# Editing a minibinder against the phosphohistidine phosphatase SixA

The surface that this binder covers on SixA, a phosphohistidine phosphatase from Gammaproteobacteria, is built mostly from loops and helices. It mixes aromatic and proline rings with charged side chains, several of them basic.

The target sequence is: MLIYLLRHGDAPYSGMVGERSLSAEGKNDLESVLSQHRTELSGLALVLCSPVLRARQTMTVLAETLNYQGPLLFDDALRPESSVAAVESRVGSMTEETVLLLSHQPLIGKILEYLTDRTGLGWSMTTSSLACLDVTVFSRGCAELKWLTTPEPG

The starting binder, 67 residues long, is: QTWLKIYDDGWYELYINVEEIIGEDGKIRYRLESRAYTVNLKRFVWNDTVIIDNPADAKAVAIDNWQ

Structure prediction before any mutation:
């Protein structure tokens, strides 16, 4: 099973309380990172997305960039405050060949470190970063990191 | 400079510092500095600085901005 981990794009503080929105830079970085893997991602079978606004806006960019028309589910298990255990419960019994998880720090970094058993790797998940994992089973150290792509500094 | 720990899940710790400043409009505002510490690597790996109007919002804004 291939699992893709995508962190939402840059969503700066607006100066007021409320849900943060993607910046133009965040959208451009997402387009760049996704385009680098367009051929591979054309086989994507399912997207699971956090319901938070900046993740939903990232999903819109993903769908436009890849012309993705496949299944899309929003799930609270991918909220930033969720746990690796909640994600395991949602994904661990899935039969899909490929799935993309669209989420946030700190959760997405915890998933990456847990599956690879590589201490500190999770902080490499900056906004608009995309990781590809070859997952044998959803358990500690049971995945291989195939690649991790981050946006170029602006 | 006093750093207050406001988040700890055993993997990451988040620290803030709030400093009163005079904004360009002459109003009192607050510089919120935030840093994320990784327990496993024993080092800071993220930082951010924003200006906020209400210091009571500092914890919520810092956590949200990191996420």
């Amino acid at each position: 099973m291939l699992i893709y981990l995508l962190r939402h794009g840059d969503a700066p503080y607006s100066g007021m309380v409320g849900e943060r929105s993607l910046s133009a830079e965040g959208k451009n970085d997402l387009e760049s990172v996704l385009s680098q893997h367009r051929t591979e991602l054309s086989g994507l079978a399912l997207v699971l997305c956090s319901p938070v606004l900046r993740a939903r806006q990232t999903m819109t960019v993903l769908a436009e960039t890849l012309n993705y028309q496949g299944p899309l589910l929003f799930d609270d298990a991918l909220r930033p405050e969720s746990s690796v255990a909640a994600v395991e419960s949602r994904v661990g019994s899935m039969t899909e060949e490929t799935v993309l998880l669209l989420s946030h720090q700190p959760l997405i970094g915890k998933i990456l470190e847990y599956l690879t058993d590589r201490t500190g790797l999770g902080w490499s998940m900056t906004t608009s970063s995309l990781a590809c994992l070859d997952v044998t089973v959803f358990s500690r150290g049971c995945a291989e990191l195939k690649w991790l792509t981050t946006p170029e500094p602006g | 400079q006093t750093w207050l720990k406001i988040y700890d899940d055993g993997w990451y710790e988040l620290y803030i510092n709030v400093e009163e400043i005079i904004g360009e409009d002459g109003k009192i505002r607050y510089r919120l500095e935030s840093r994320a510490y990784t327990v496993n690597l024993k080092r800071f790996v993220w930082n951010d600085t924003v200006i906020i109007d209400n210091p009571a919002d500092a914890k919520a804004v810092a956590i949200d901005n990191w996420q």

At the outset, binder loop residues D9 and W11 meet target K110, while binder V50, I52 and V61 gather around target Y13. The binder's C-terminal end reaches target R7, R20 and R54. Every structure and binding effect described here is predicted by computation, not measured. Each step edits the best design so far, the incumbent, and is compared with it.

Step 1. T38->S, in the binder's third strand, is superior by the score and gives the new incumbent. The edit removes a methyl group and keeps the hydroxyl. Neither residue touches the target steadily at this stage, and binder N40 and Q67 lose their packing against target T119 and P106, respectively, so the contacts do not explain the gain.

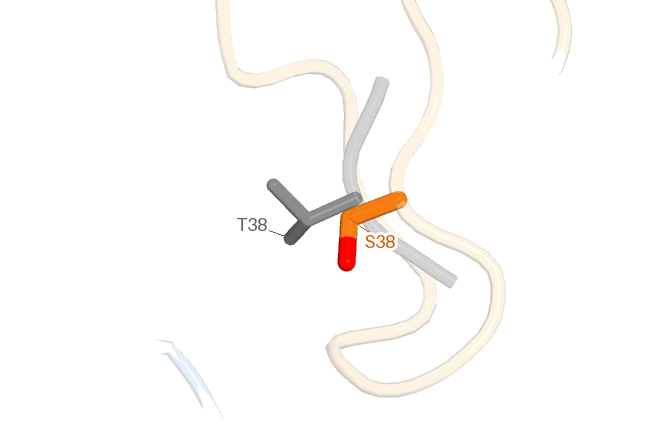
The T38->S site, with the old side chain gray and the new one orange; target residues, blue in close-ups, are too distant to be drawn here. These views use one predicted model apiece and draw its polar contacts as dashes; the discussion ignores those that don't recur across predictions.

Step 2. Y12->S in the second strand, I51->T in the fourth and N65->Q in the helix are together superior by the score, and all are carried forward. Binder Y12 lies against target P106 and K110, whereas S12 meets target W123. Binder W11 gains packing with target P106 and G109 and a hydrogen bond to E113, which suggests that removing the tyrosine ring lets the neighboring indole settle in. Binder position 51 still grazes target Y13, and 65 still rests on it. No edit is isolated, so none can take the credit.

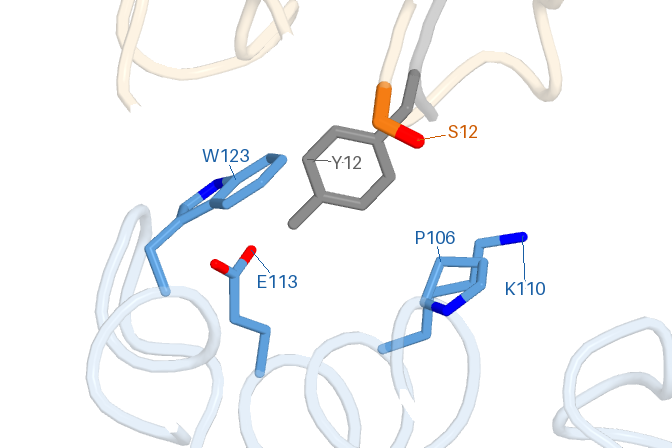
Y12->S, shown with target P106, K110, E113 and W123.

Step 3. With W66->F at the end of the helix, the design is superior by the score and becomes the incumbent. Phenylalanine keeps the contacts with target P106 and W123 but gives up Q105. A smaller, wholly nonpolar ring may fit more easily against those two rings. The contact of binder N40 with target T119, which has reappeared in the meantime, drops out again.

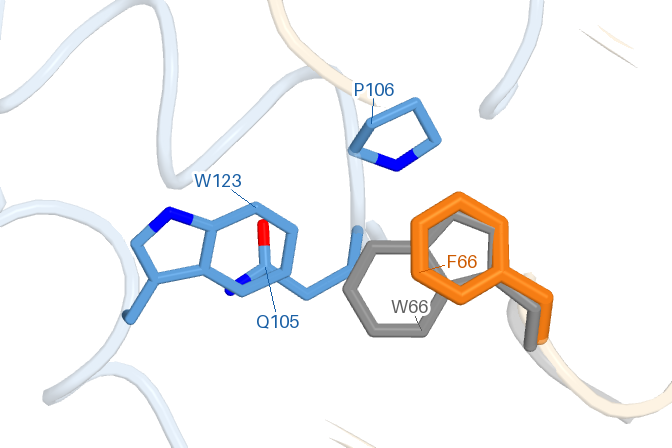
W66->F beside target Q105, P106 and W123.

Step 4. Combining R35->E in the third strand with Q65->Y and F66->Y in the helix proves inferior by the score, so the incumbent stays. Binder position 35 has no lasting target contact in either form. Binder Y65 trades target Y13 for P12 and R20, while binder Y66 keeps target P106 and W123. New contacts elsewhere, from binder A36 to target W123 and from the binder's Q67 backbone to target H104, do not rescue the combination.

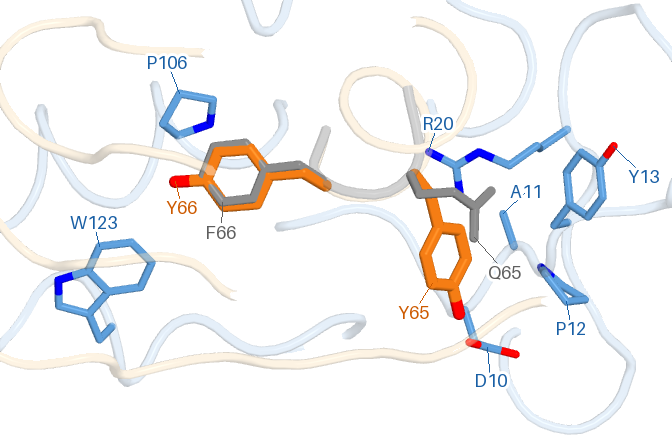
F66->Y and Q65->Y, with target residues including P12, Y13, R20, P106 and W123.

Step 5. Q65->Y alone is inferior by the score and is dropped. The tyrosine keeps glutamine's contact with target Y13 and adds P12 and R20, so touching more of the target is not necessarily an advantage. The rigid ring may sit awkwardly against this loop, and it could account for some of the loss in step 4.

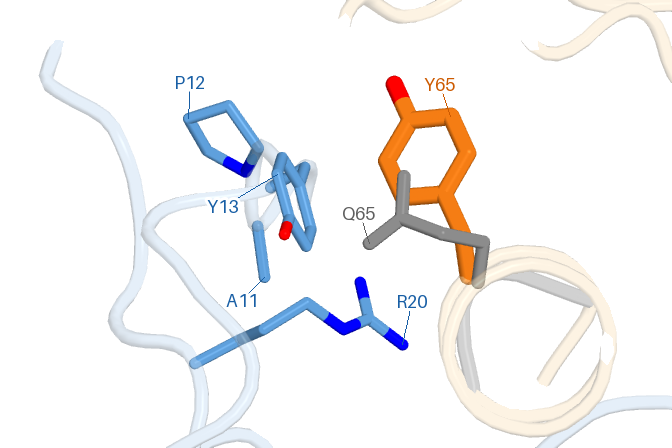
Q65->Y among target A11, P12, Y13 and R20.

Step 6. W3->F, in the loop near the binder's N-terminus, leaves the score essentially unchanged and is not adopted. Neither aromatic side chain has a stable contact with the target, which is consistent with ring size mattering little here.

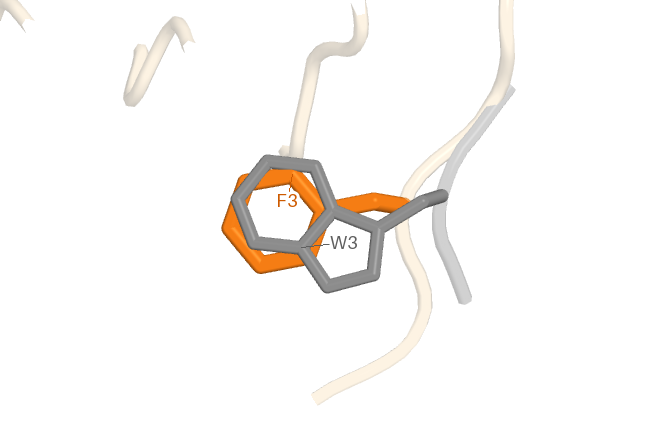
The W3->F site, with no target residue near enough to draw.

Step 7. D8->S, in the first strand, comes out level with the incumbent, which is retained. Neither residue engages the target steadily, although the adjacent binder D9 gains some packing against target K110. The negative charge at binder position 8 appears dispensable.

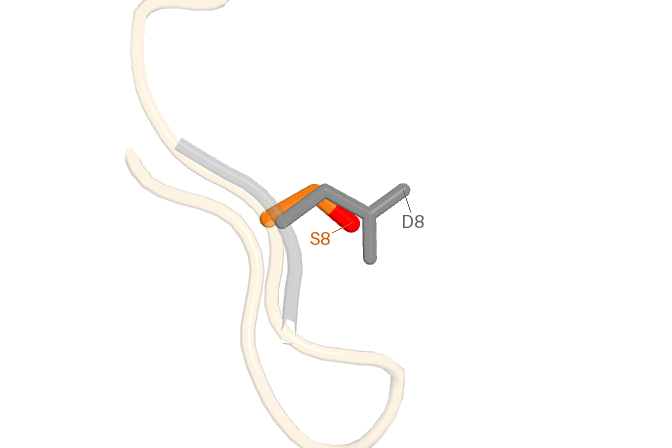
The D8->S site, with no target residue within drawing range.

Step 8. Q67->L, at the binder's C-terminus, is far inferior by the score and is discarded. The backbone hydrogen bonds to target H8 and R54 survive, as does packing with P80. Leucine also reaches target P106, while binder F66 loses that contact. Leucine may displace the phenylalanine, or suit these largely polar surroundings less well than an amide does. Added contacts from binder D64 to target R20 and from binder Q65 to the backbone of target Y13 do not compensate.

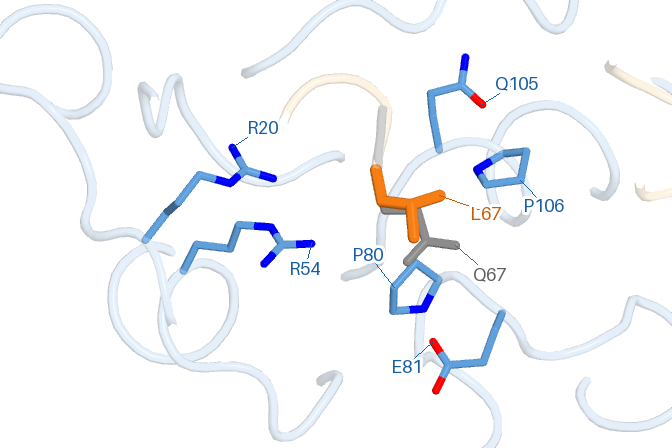
Q67->L with target R20, R54, P80, E81, Q105 and P106.

Step 9. By the score, S38->F in the third strand is far inferior, and serine stays. In the incumbent, binder S38 now both touches target W123 and forms a hydrogen bond with it. Phenylalanine keeps the packing but cannot make that bond. Since serine also outperforms threonine, which has a hydroxyl of its own, small size probably matters alongside polarity.

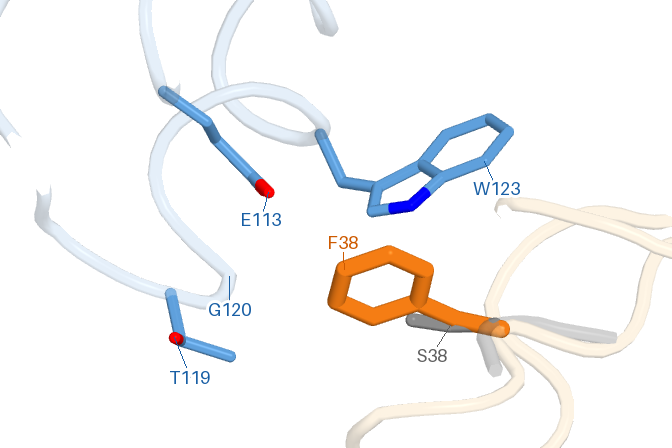
S38->F near target E113, T119, G120 and W123.

Step 10. The helix edits A56->D, V61->I and Q65->Y yield a design inferior by the score, and none is kept. Binder position 56 makes no regular target contact, and I61 rests on target Y13 as valine does. Binder Y65 again leaves target Y13 for P12 and R20. Step 5 makes the tyrosine a plausible cause, but the effects of the other two edits remain unresolved.

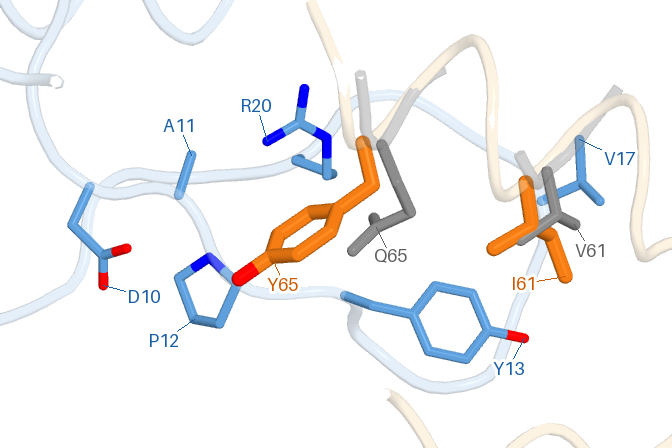
Q65->Y and V61->I, with target residues including P12, Y13, V17 and R20.

Step 11. Y7->F in the first strand, I52->R in the fourth and V61->M in the helix are jointly far inferior by the score and are rejected. In the incumbent, binder Y7 only brushes target P106, while binder I52 and V61 lie against target Y13. The variant cannot be placed reliably on the target, so its contacts are unknown. A charge and longer side chains might disrupt the nonpolar cluster around target Y13, but no single edit can be blamed.

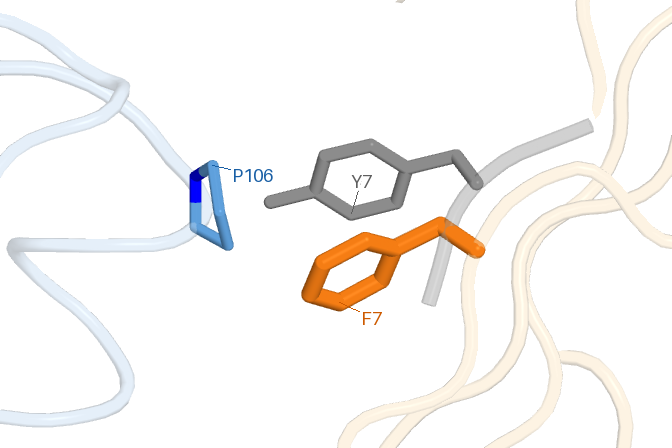
Y7->F and target P106, with the variant laid onto the earlier design's pose.

Step 12. The loop edit L41->G is inferior by the score, so leucine remains. Its side chain covers target T119 and G120, whereas glycine holds no persistent contact. Losing that packing is the likely cost, and glycine may also make the loop more flexible.

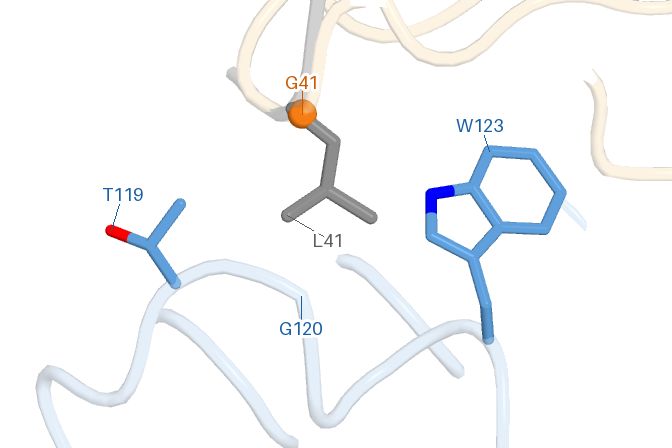
L41->G alongside target T119, G120 and W123.

Step 13. Q65->R, in the helix, is inferior to the incumbent by the score and is set aside. Arginine still lies against target Y13, but binder V50 loses that partner, and the binder's Q67 backbone loses its hydrogen bond to target R54. Other contacts appear, including a hydrogen bond from the binder's F66 backbone to target R7. With tyrosine also faring poorly, one reading is that side chains larger than glutamine are hard to accommodate here.

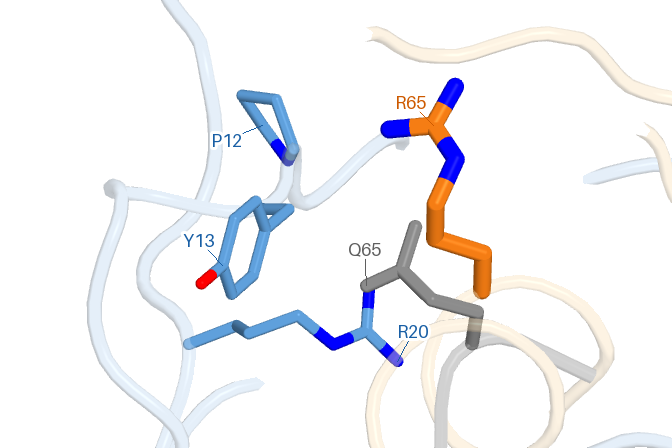
Q65->R with target P12, Y13 and R20.

Step 14. D9->L, in the loop after the first strand, makes the design far inferior by the score and is not kept. Aspartate forms a salt bridge with target K110, while leucine hardly reaches the lysine. The two side chains branch alike, so the missing carboxylate is the natural suspect.

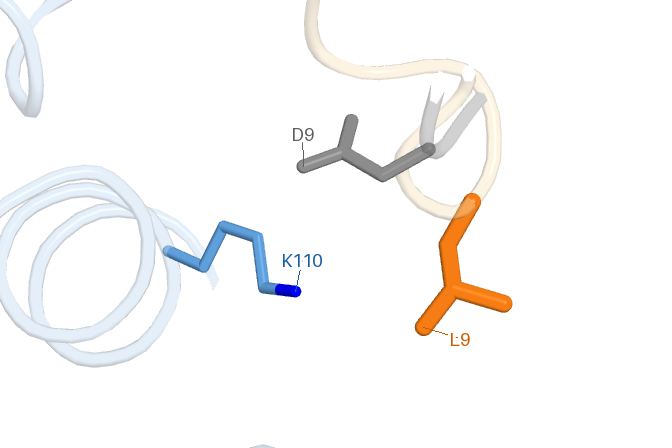
D9->L and target K110, with the old binder laid onto the new pose.

Step 15. D9->V is inferior by the score, leaving the incumbent in place. Valine gives up the salt bridge to target K110 and leans on P106 instead, while binder A36 picks up target W123. This nonpolar packing may soften the loss relative to leucine, but it apparently cannot replace the charge pair.

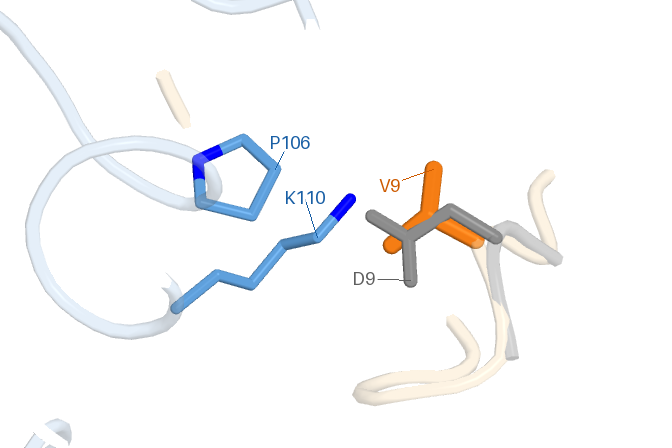
D9->V next to target P106 and K110.

Step 16. D9->E is about equal to the incumbent by the score, and aspartate is retained. Glutamate, longer by a methylene group, preserves the salt bridge with target K110 and adds packing against P106. Neither that nor the contacts gained elsewhere brings a clear benefit. Either length seems acceptable when the negative charge remains.

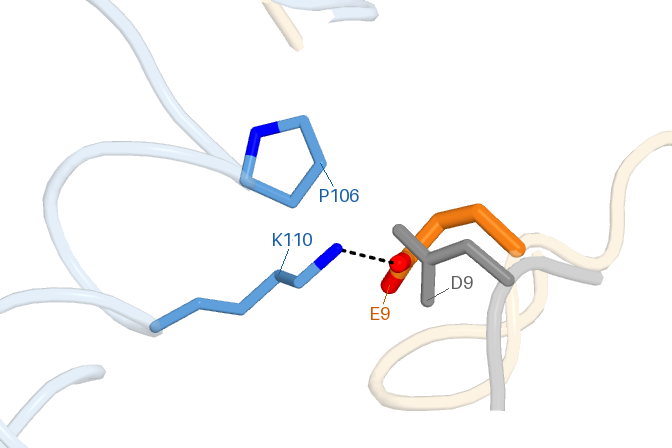
D9->E, drawn with target P106 and K110.

Step 17. With D9->Q the design is inferior by the score, and the edit is dropped. The salt bridge gives way to a glancing contact with target K110. Glutamine is nearly the same shape as glutamate but neutral, so this comparison is the clearest sign that charge is what counts at binder position 9.

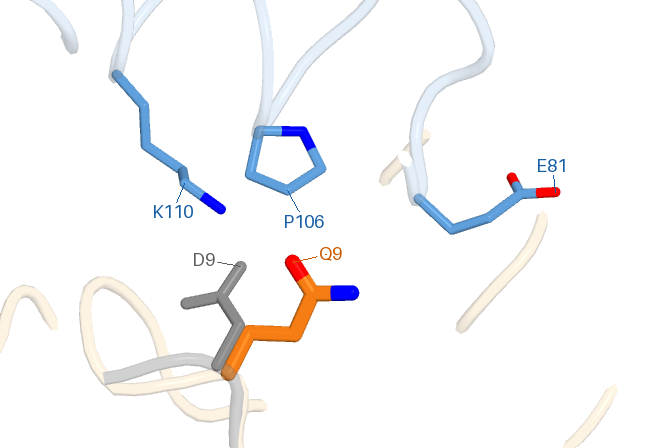
D9->Q with target E81, P106 and K110.

Step 18. W11->D, in the same loop, is far inferior by the score, so tryptophan stays. The indole spreads across target P106, G109, K110, E113, G122 and W123 and forms a hydrogen bond with E113. Aspartate touches only K110, with no salt bridge, and binder S38 loses its hydrogen bond to target W123. The loss probably reflects an uncovered patch, perhaps worsened by placing an acid near target E113.

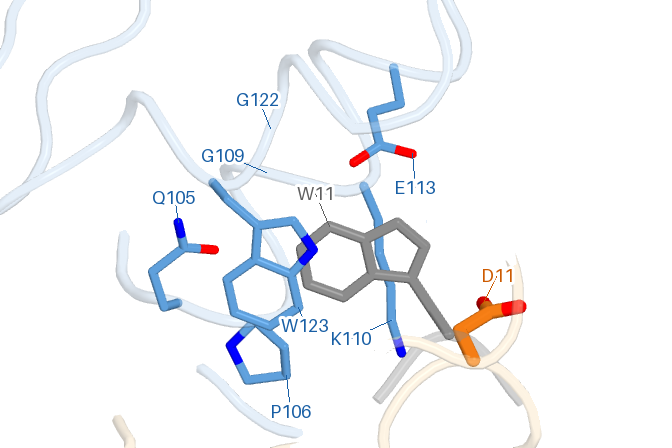
W11->D, with target residues including P106, G109, K110, E113 and W123.

The best design overall is the incumbent established in step 3, carrying T38->S, Y12->S, I51->T, N65->Q and W66->F. It is far superior to the starting design by the score, and its interface is predicted with confidence.

Its sequence is: QTWLKIYDDGWSELYINVEEIIGEDGKIRYRLESRAYSVNLKRFVWNDTVTIDNPADAKAVAIDQFQ

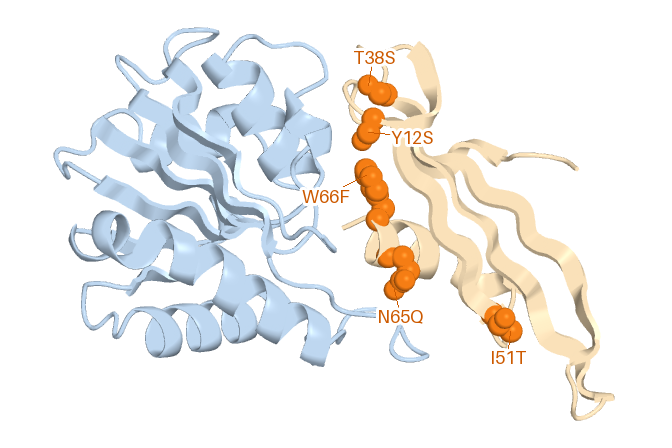
The whole final complex, with the target pale blue, the binder pale orange and the side chains that differ from the start as orange spheres.

Against this target, the predictions favor tryptophan at binder position 11, covering the patch between target P106 and W123 and bonding to E113, and an acid at binder position 9, either aspartate or glutamate, paired with target K110. Around target W123 they favor a small serine at binder position 38 and phenylalanine at 66. Serine at 12 fits this picture, though it is tested only alongside other edits.

Elsewhere, the favored design keeps binder L41 against target T119 and G120, and surrounds target Y13 with the nonpolar binder residues V50, I52 and V61, together with Q65. Binder D64 pairs with target R20, a contact that no step tests directly, and the backbone of the polar binder Q67 bonds to target H8 and R54.

The predictions argue against a neutral residue at binder position 9, aspartate at 11, bulk at 38, glycine at 41, tyrosine or arginine at 65, and leucine at 67. Several of these add contacts and still fare worse, so predicted binding appears to depend more on matching size and charge to each patch than on touching more of the target.